Researcher: The target is an EfeO-type cupredoxin-like domain-containing protein from Tateyamaria: MQRMMQIGAVLATLTTATAVSAAEHEILILPDAYFPSILYIDDGDTVIFVNLTESDHNIVAKNGKWAVGPIGPNSTHSMVVEKGTQTTFYDADVVSEEDGTFLVEGKMSFGEAPLD

The starting antibody Fv, numbered sequentially along each chain, is: VH: QVQLQQSGPRLVRPSQTLSLTCAISGDSIDDDSEFWSWIRQSPSRGLEWLGRTDYDSRWYNEYAVSVKSRITVNPDTSRNQFTLQLNSVTPEDTALYYCARGHFGSLAGGFDYWGQGTLVTVSS VL: QSALTQPASVSGSPGQSITISCTGTSSDVGYPNFVTWYQQHPDKAPKVLLYYVNRRPSGVSSRFSGSKSGNTASLTISGLQAEDQADYHCSSLASFGTYVFGGGTKLTVL

Computed backbone of the complex, before any changes:
Amino acid sequence: MQRMMQIGAVLATLTTATAVSAAEHEILILPDAYFPSILYIDDGDTVIFVNLTESDHNIVAKNGKWAVGPIGPNSTHSMVVEKGTQTTFYDADVVSEEDGTFLVEGKMSFGEAPLD
Amino acid sequence: QVQLQQSGPRLVRPSQTLSLTCAISGDSIDDDSEFWSWIRQSPSRGLEWLGRTDYDSRWYNEYAVSVKSRITVNPDTSRNQFTLQLNSVTPEDTALYYCARGHFGSLAGGFDYWGQGTLVTVSS
Amino acid sequence: QSALTQPASVSGSPGQSITISCTGTSSDVGYPNFVTWYQQHPDKAPKVLLYYVNRRPSGVSSRFSGSKSGNTASLTISGLQAEDQADYHCSSLASFGTYVFGGGTKLTVL
């Protein structure tokens, strides 16, 4: 429980520091989720994928226009985002054995996070 | 029972525009988990993906580099169909044209339903 | 030429295993793992056999299996049967939201 609160605090601090200029944001790769599940960004920001799992992970855009990986255990990879970048993405290594659907989805959103 | 039904002319003169239509039944063209593509097949090049249209809050398009300057794929939600327009055709555009459905997040972009195919000849 | 390289033809006798290769680049077959195999009988549209390199849709025989190493994907058909005589196509997501196909392989069952 402390681990999740610690991760959340770090992400919140980074997002508030970037209101005026291009910023860096982290997305944590967990075995069955991304954290945060929705990341709020601006045009020209950098998104850093941080792999906290024990296996390689690949990230793919919903429309296939970008991909990141393989990202090794405890390693990172970054990308610059622009208006027009596909904002829905999947973990290409976490798929249903029944039908091959991606089980882990993350999102980015241009603009500020909702109030509250 | 998803079905893709193609229509359009089978003979087109060089330098003109090839136009085909794909009507969808048993599914909605604006389902945001799917995308709608045109694929052609010829003896010399095999299968060739041309482009797609997809809806996710708005319409998006993606086209193969080889035809990007000449192609348009347009959705029509009121008729639940989509079209191919390929401008400035040459005899090298002679092929069997298919429309097909793909999925985001399942089948990893595989095309699970195909139209019946339309053989288009580009000739004088 | 097609973007992905497949052998033009392959043959086998009933009961044998055969393998069809599909070679591309690091920006398609090599990554990400979006390789799809299709079976196409004469005068029919292609039908998905495998997706995501080695996953079978419901209703596809376990005789069909797939693998990938580097920039080459492989389709293996074990226990070859007469109805397997068809054309086989590979496809891959190419970089940045486009798709590419192989030239196709004609399988003859002797």

Modeller: Every structure and binding outcome here is a prediction, with no experimental measurement behind it.

Researcher: In the first step, is the variant with heavy Ser106→Arg and light Tyr51→Asn worse at binding than the starting parent?

Modeller: No, it is predicted to be about equivalent, so the parent stays. Heavy Ser106 only grazes target Gly100 and Thr101, whereas arginine forms a salt bridge with target Glu105 and hydrogen-bonds to the backbone of target Phe102. However, the pose shifts, heavy Gly105 loses its own bond to Phe102, and light Asn51 gives up the tyrosine's packing on Gly100. The gains and losses may cancel.

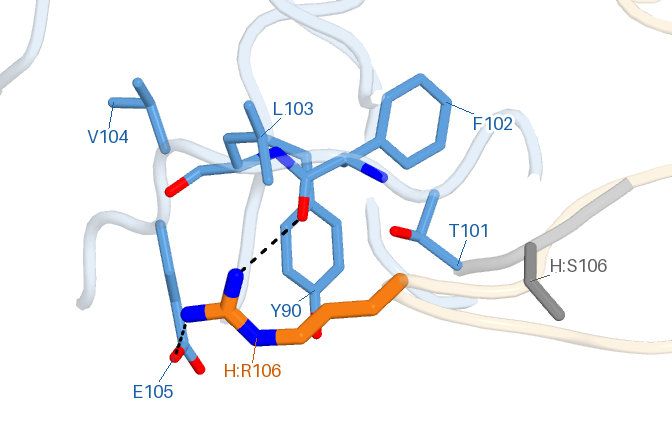
Heavy Ser106→Arg near target Phe102 and Glu105, with the old binder laid onto the new pose, the old side chain gray, the new one orange and target residues blue. The close-ups each come from a single predicted structure, whose polar contacts are dashed; only those that persist from model to model count as bonds in the text.

Researcher: Is heavy Asp56→Val a gain-of-affinity substitution?

Modeller: No, predicted affinity falls sharply. This CDR-H2 aspartate forms a salt bridge with target Lys62, which uncharged valine cannot do. The variant has no reliable pose, but losing that charge pair is the likely cause.

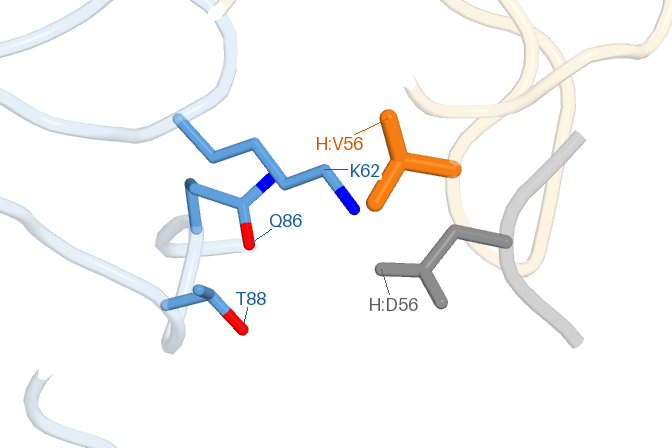
Heavy Asp56→Val with target Lys62, Gln86 and Thr88.

Researcher: Should heavy Asp32→Ile with light Gly97→Phe be avoided?

Modeller: Yes, predicted binding drops. In the parent, heavy Asp32 in CDR-H1 hydrogen-bonds through its backbone to target Lys62, and light Gly97 in CDR-L3 bonds backbone to backbone with target Gly64. Bulkier side chains might disturb these close approaches, but the variant's placement is uncertain and this step cannot separate the two effects.

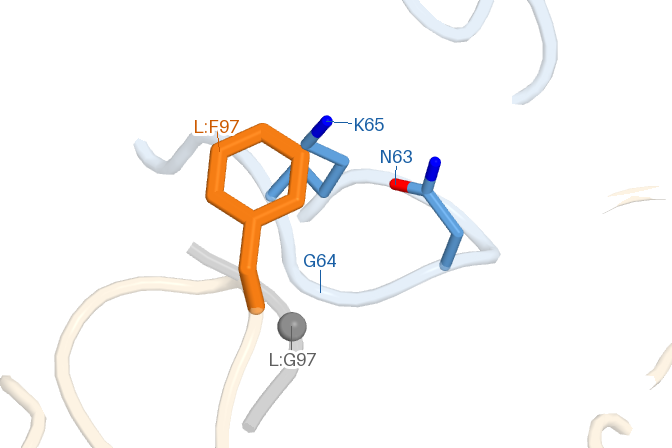
Light Gly97→Phe, laid onto the parent's pose, beside target Asn63, Gly64 and Lys65.

Researcher: Consider light Tyr31→His with light Leu93→Asp. Does that raise, lower or preserve binding?

Modeller: It lowers predicted binding. Light Tyr31 in CDR-L1 rests against target Ala67, and light Leu93 in CDR-L3 against target Gly64. Histidine offers a smaller ring, and aspartate puts a charge where a hydrophobic group was packed. Either could hurt, though there is no dependable structure to show how.

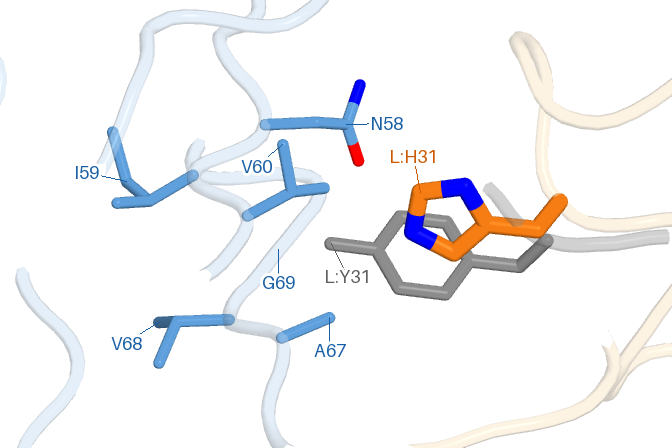
Light Tyr31→His, laid onto the parent's pose, near target Val60, Ala67 and Val68.

Researcher: Suppose I introduce heavy Asp54→Tyr. What happens to binding?

Modeller: Predicted binding increases, and this variant becomes the parent. The aspartate, in CDR-H2, has no stable contact with the target, and tyrosine only brushes target Asn63. Removing a negative charge at the edge of the interface may help, but so faint a contact does not explain the gain.

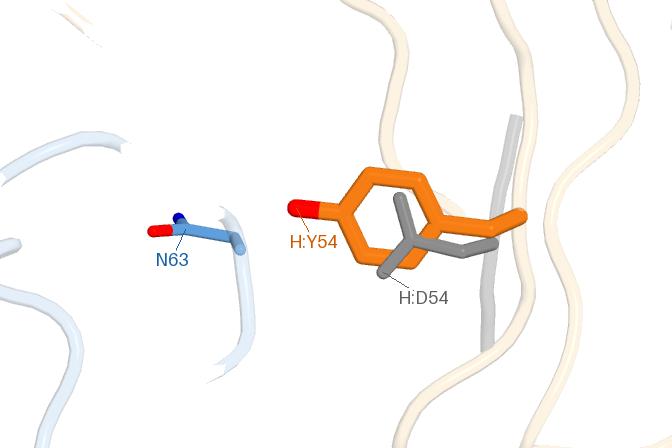
Heavy Asp54→Tyr beside target Asn63.

Researcher: Would ordering heavy Gly105→Leu with light Gly97→Asn give me a better binder than I have now?

Modeller: No, a worse one is predicted. Heavy Leu105 in CDR-H3 keeps the backbone bond to target Phe102 and adds packing against target Tyr90. Light Asn97 leans on target Lys65 but loses the backbone bond to target Gly64, while heavy Glu62 stops packing against that lysine. Those losses plausibly outweigh the new contacts.

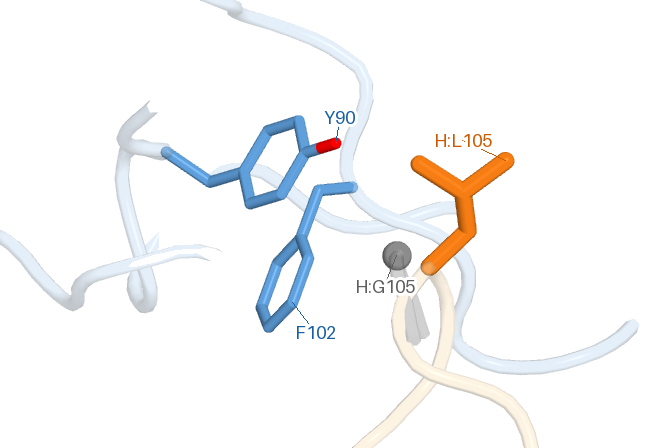
Heavy Gly105→Leu with target Tyr90 and Phe102.

Researcher: Is the variant with heavy Arg52→Tyr and light Gly97→His worse than the parent?

Modeller: Yes, it is predicted to be far worse. Heavy Arg52 in CDR-H2 donates a hydrogen bond to the backbone of target Asn63, next to where light Gly97 holds target Gly64. Changing both may loosen the grip on that target loop, although the variant cannot be placed with confidence.

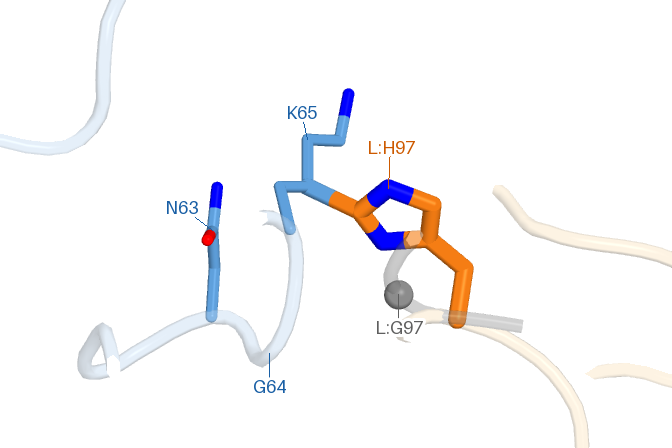
Light Gly97→His with target Asn63, Gly64 and Lys65.

Researcher: Does heavy Phe104→Gly with light Gly97→Phe bring a gain in affinity?

Modeller: No, it reduces computed affinity. Heavy Phe104 in CDR-H3 lies against target Lys62 and Asn63, and glycine leaves only glancing contacts. Light Phe97 trades the bond to target Gly64 for packing on target Lys65, and light Tyr31 loses contacts with target Ala67 and Val68. Heavy Phe35 now packs against Lys62 and Asn63, and heavy Asp32 gains a salt bridge to Lys62, but these apparently do not compensate.

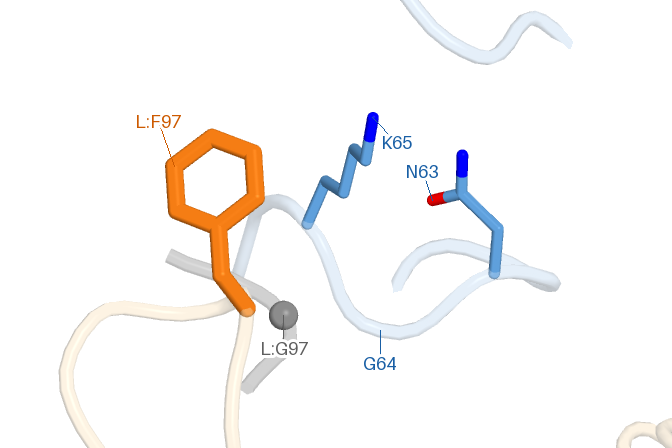
Light Gly97→Phe near target Asn63, Gly64 and Lys65.

Researcher: Should I avoid heavy Tyr54→Leu?

Modeller: Yes, modelled binding drops. Both residues only skim target Asn63. Elsewhere, light Tyr31 loses its bond to the backbone of target Val68, while the heavy chain gains contacts with target Lys62, Gly64 and Asp99. The contacts give no clear reason for the decline.

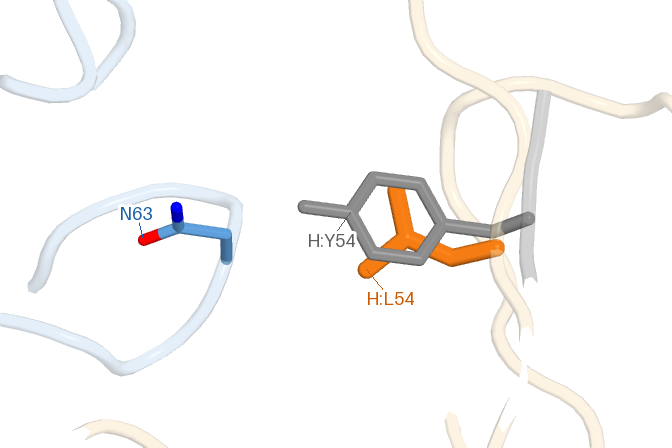
Heavy Tyr54→Leu beside target Asn63.

Researcher: Take light Ala94→Leu. Does it raise, lower or preserve binding?

Modeller: It roughly preserves predicted binding, and the parent is kept. Either residue at this CDR-L3 position hardly reaches target Gly64, so the extra hydrophobic bulk seems to find nothing to cover.

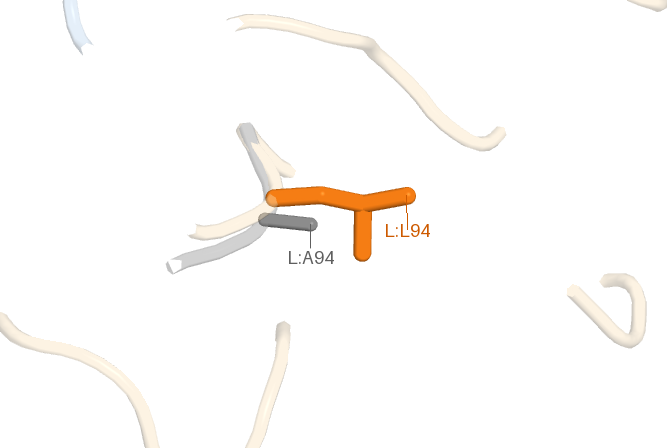
Light Ala94→Leu, with no target residue close enough to be drawn.

Researcher: What happens if I introduce light Gly97→Phe alone?

Modeller: Predicted binding decreases. The ring packs against target Gly64 and Lys65, but the backbone hydrogen bond to Gly64 disappears. This step isolates the substitution, and suggests that glycine's small size or backbone flexibility allows a bond worth more than the added packing.

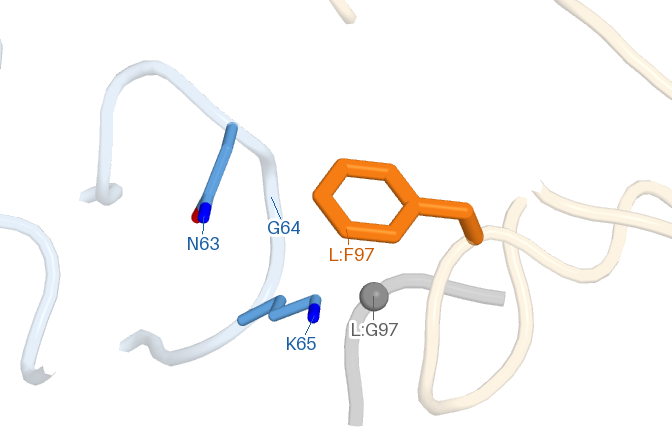
Light Gly97→Phe beside target Asn63, Gly64 and Lys65.

Researcher: Would heavy Tyr54→Lys with light Tyr31→Ser give me a better binder?

Modeller: No, a much worse one is expected. In this parent, light Tyr31 hydrogen-bonds to the backbone of target Ala67, Val68 and Gly69, and packs against Ala67 and Gly69. Serine is probably too short to do the same. Lysine replaces a faint contact with target Asn63 and may bring positive charge near target Lys62. With no trustworthy pose, neither explanation is certain.

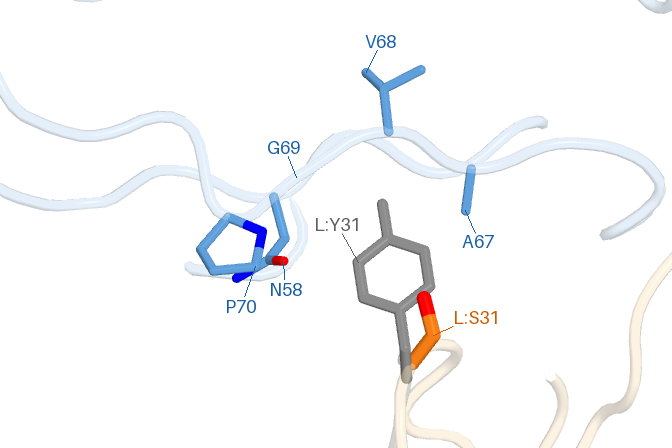
Light Tyr31→Ser, laid onto the parent's pose, near target Ala67, Val68 and Gly69.

Researcher: Is the variant with light Phe34→His and light Tyr52→Phe a worse binder?

Modeller: No, it is computed to be about equivalent, so neither substitution is kept. Light Phe34 in CDR-L1 packs against target Val60 and Phe102, whereas histidine just grazes Val60. In CDR-L2, light Phe52 exchanges faint contacts with target Ala92 and Asp93 for packing on target Val95. Light Tyr31 also picks up Val60 while losing its bond to target Val68. Hydrophobic contact seems to be redistributed with little net effect.

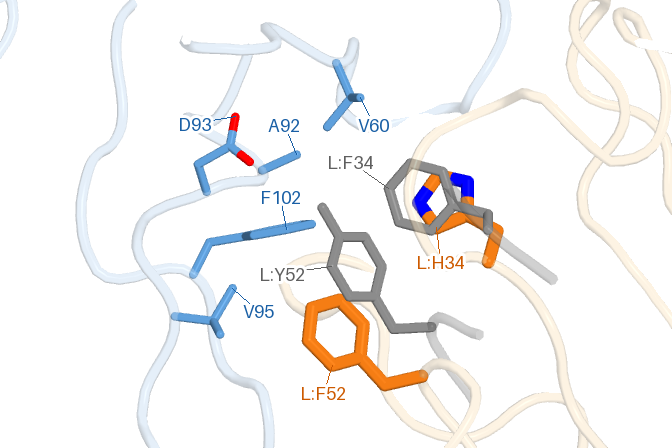
Light Phe34→His and light Tyr52→Phe with target Val60, Ala92, Asp93, Val95 and Phe102.

Researcher: Is heavy Phe104→Trp with light Tyr31→Lys a gain-of-affinity pair?

Modeller: No, it reduces predicted affinity. Heavy Trp104 covers target Lys62 and Asn63 as phenylalanine does. Light Lys31, however, makes no lasting contact, giving up the tyrosine's bonds and packing along target Ala67 to Gly69. That makes the lysine the likelier cause, though it is not isolated here.

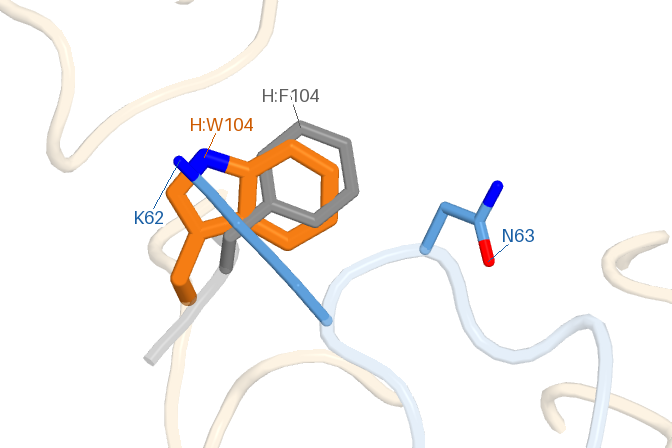
Heavy Phe104→Trp with target Lys62 and Asn63.

Researcher: Should light Pro32→Ala with light Phe96→Ser be avoided?

Modeller: No, it boosts predicted binding, and both substitutions pass into the parent. Light Ala32 brushes target Ala67, where proline has no steady contact. Light Phe96 skims target Gly64 and Lys65, and serine only Lys65. The larger change is at light Tyr31, which loses its bond to target Val68 but gains bonds to the backbone of target Gly64 and Trp66, and packs against Trp66. Removing a rigid proline and a bulky ring may let the tyrosine settle better.

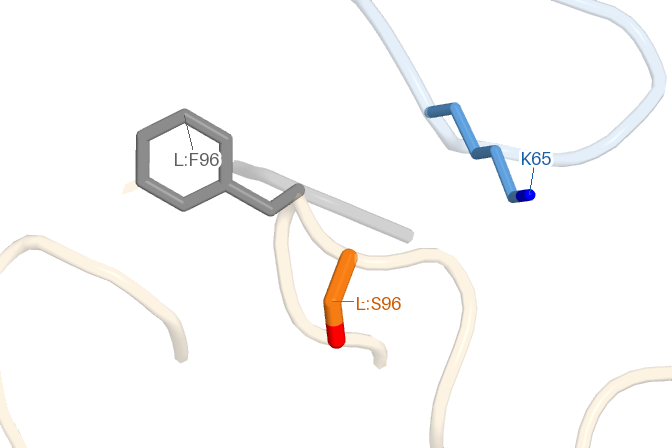
Light Phe96→Ser beside target Lys65.

Researcher: Consider heavy Tyr54→Asn with heavy Gly105→Lys. Does binding rise, fall or hold?

Modeller: It is predicted to rise, making this the parent. Heavy Lys105 retains the backbone bond to target Phe102 and adds packing against target Tyr90 and Thr101, which suits lysine's long hydrocarbon stem. Heavy Asn54 has no stable contact, heavy Arg52 loses its bond to target Asn63, and heavy Glu62 loses its packing on target Lys65. The new packing may drive the gain, but the result belongs to the pair.

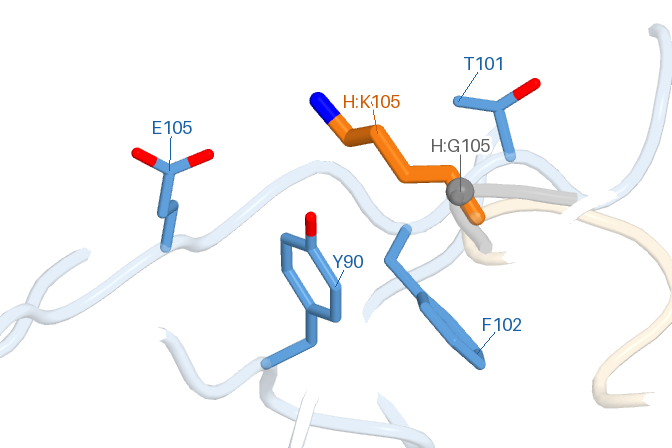
Heavy Gly105→Lys with target Tyr90, Thr101, Phe102 and Glu105.

Researcher: If I introduce light Arg55→Lys, what happens to binding?

Modeller: Predicted binding decreases, so arginine stays. Light Arg55 in CDR-L2 hydrogen-bonds to the backbone of target Ala92, while lysine finds no steady partner. Heavy Lys105 and light Phe34 gain packing on target Phe102, apparently too little to compensate. Since the charge is unchanged, arginine's reach and bonding geometry probably matter.

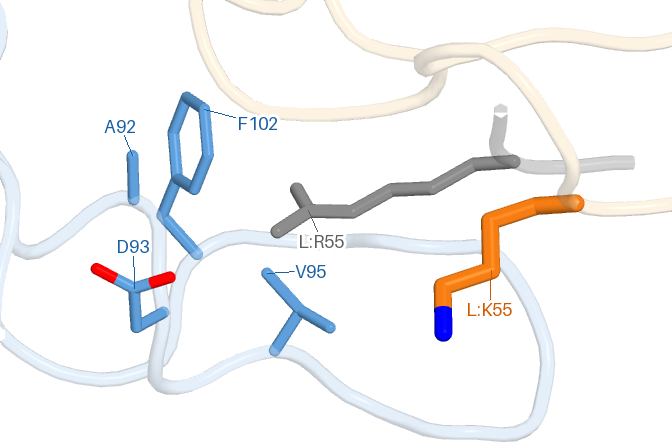
Light Arg55→Lys with target Ala92, Asp93, Val95 and Phe102.

Researcher: Which design is best overall?

Modeller: Relative to the start, it carries heavy Asp54→Asn, heavy Gly105→Lys, light Pro32→Ala and light Phe96→Ser. It has a confidently modelled interface and is predicted to bind far better: VH: QVQLQQSGPRLVRPSQTLSLTCAISGDSIDDDSEFWSWIRQSPSRGLEWLGRTNYDSRWYNEYAVSVKSRITVNPDTSRNQFTLQLNSVTPEDTALYYCARGHFKSLAGGFDYWGQGTLVTVSS VL: QSALTQPASVSGSPGQSITISCTGTSSDVGYANFVTWYQQHPDKAPKVLLYYVNRRPSGVSSRFSGSKSGNTASLTISGLQAEDQADYHCSSLASSGTYVFGGGTKLTVL

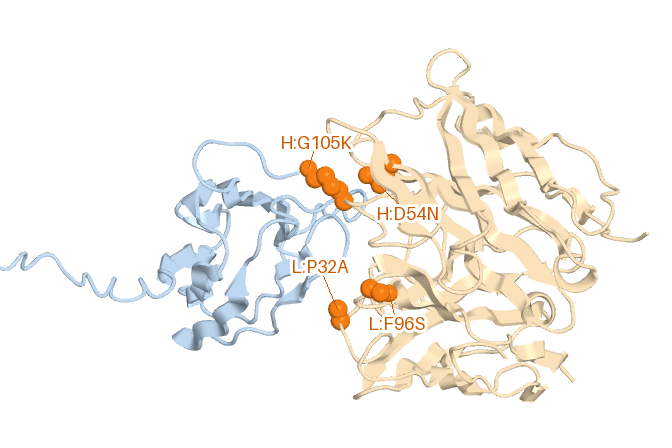
The final complex, with the target pale blue, the binder pale orange and side chains that differ from the start as orange spheres.

Researcher: What does this target want from a binder?

Modeller: The predictions favor a close hold on target Lys62 through Trp66. Acidic heavy Asp56 and Glu62 pair with target Lys62 and Lys65 respectively, while aromatic heavy Phe104 and the backbone of heavy Asp32 also engage Lys62. Light Tyr31 supplies both a ring and hydrogen bonds to the target backbone. Hydrophobic light Phe34 and Leu93 cover target Val60 and Gly64.

On the neighbouring surface, they favor a long side chain at heavy 105 against target Tyr90 and Thr101, with its backbone bonded to target Phe102, though only lysine alongside heavy Asn54 brings a gain. Light Arg55 and Tyr52 hold target Ala92. Small residues at light 32 and 96 are favored as a pair, and glycine is favored at light 97.

The predictions argue against removing the acid at heavy 56, enlarging light Gly97, or using leucine at heavy 54 or lysine at light 55. Every variant replacing light Tyr31 also fares worse, though each carries another substitution.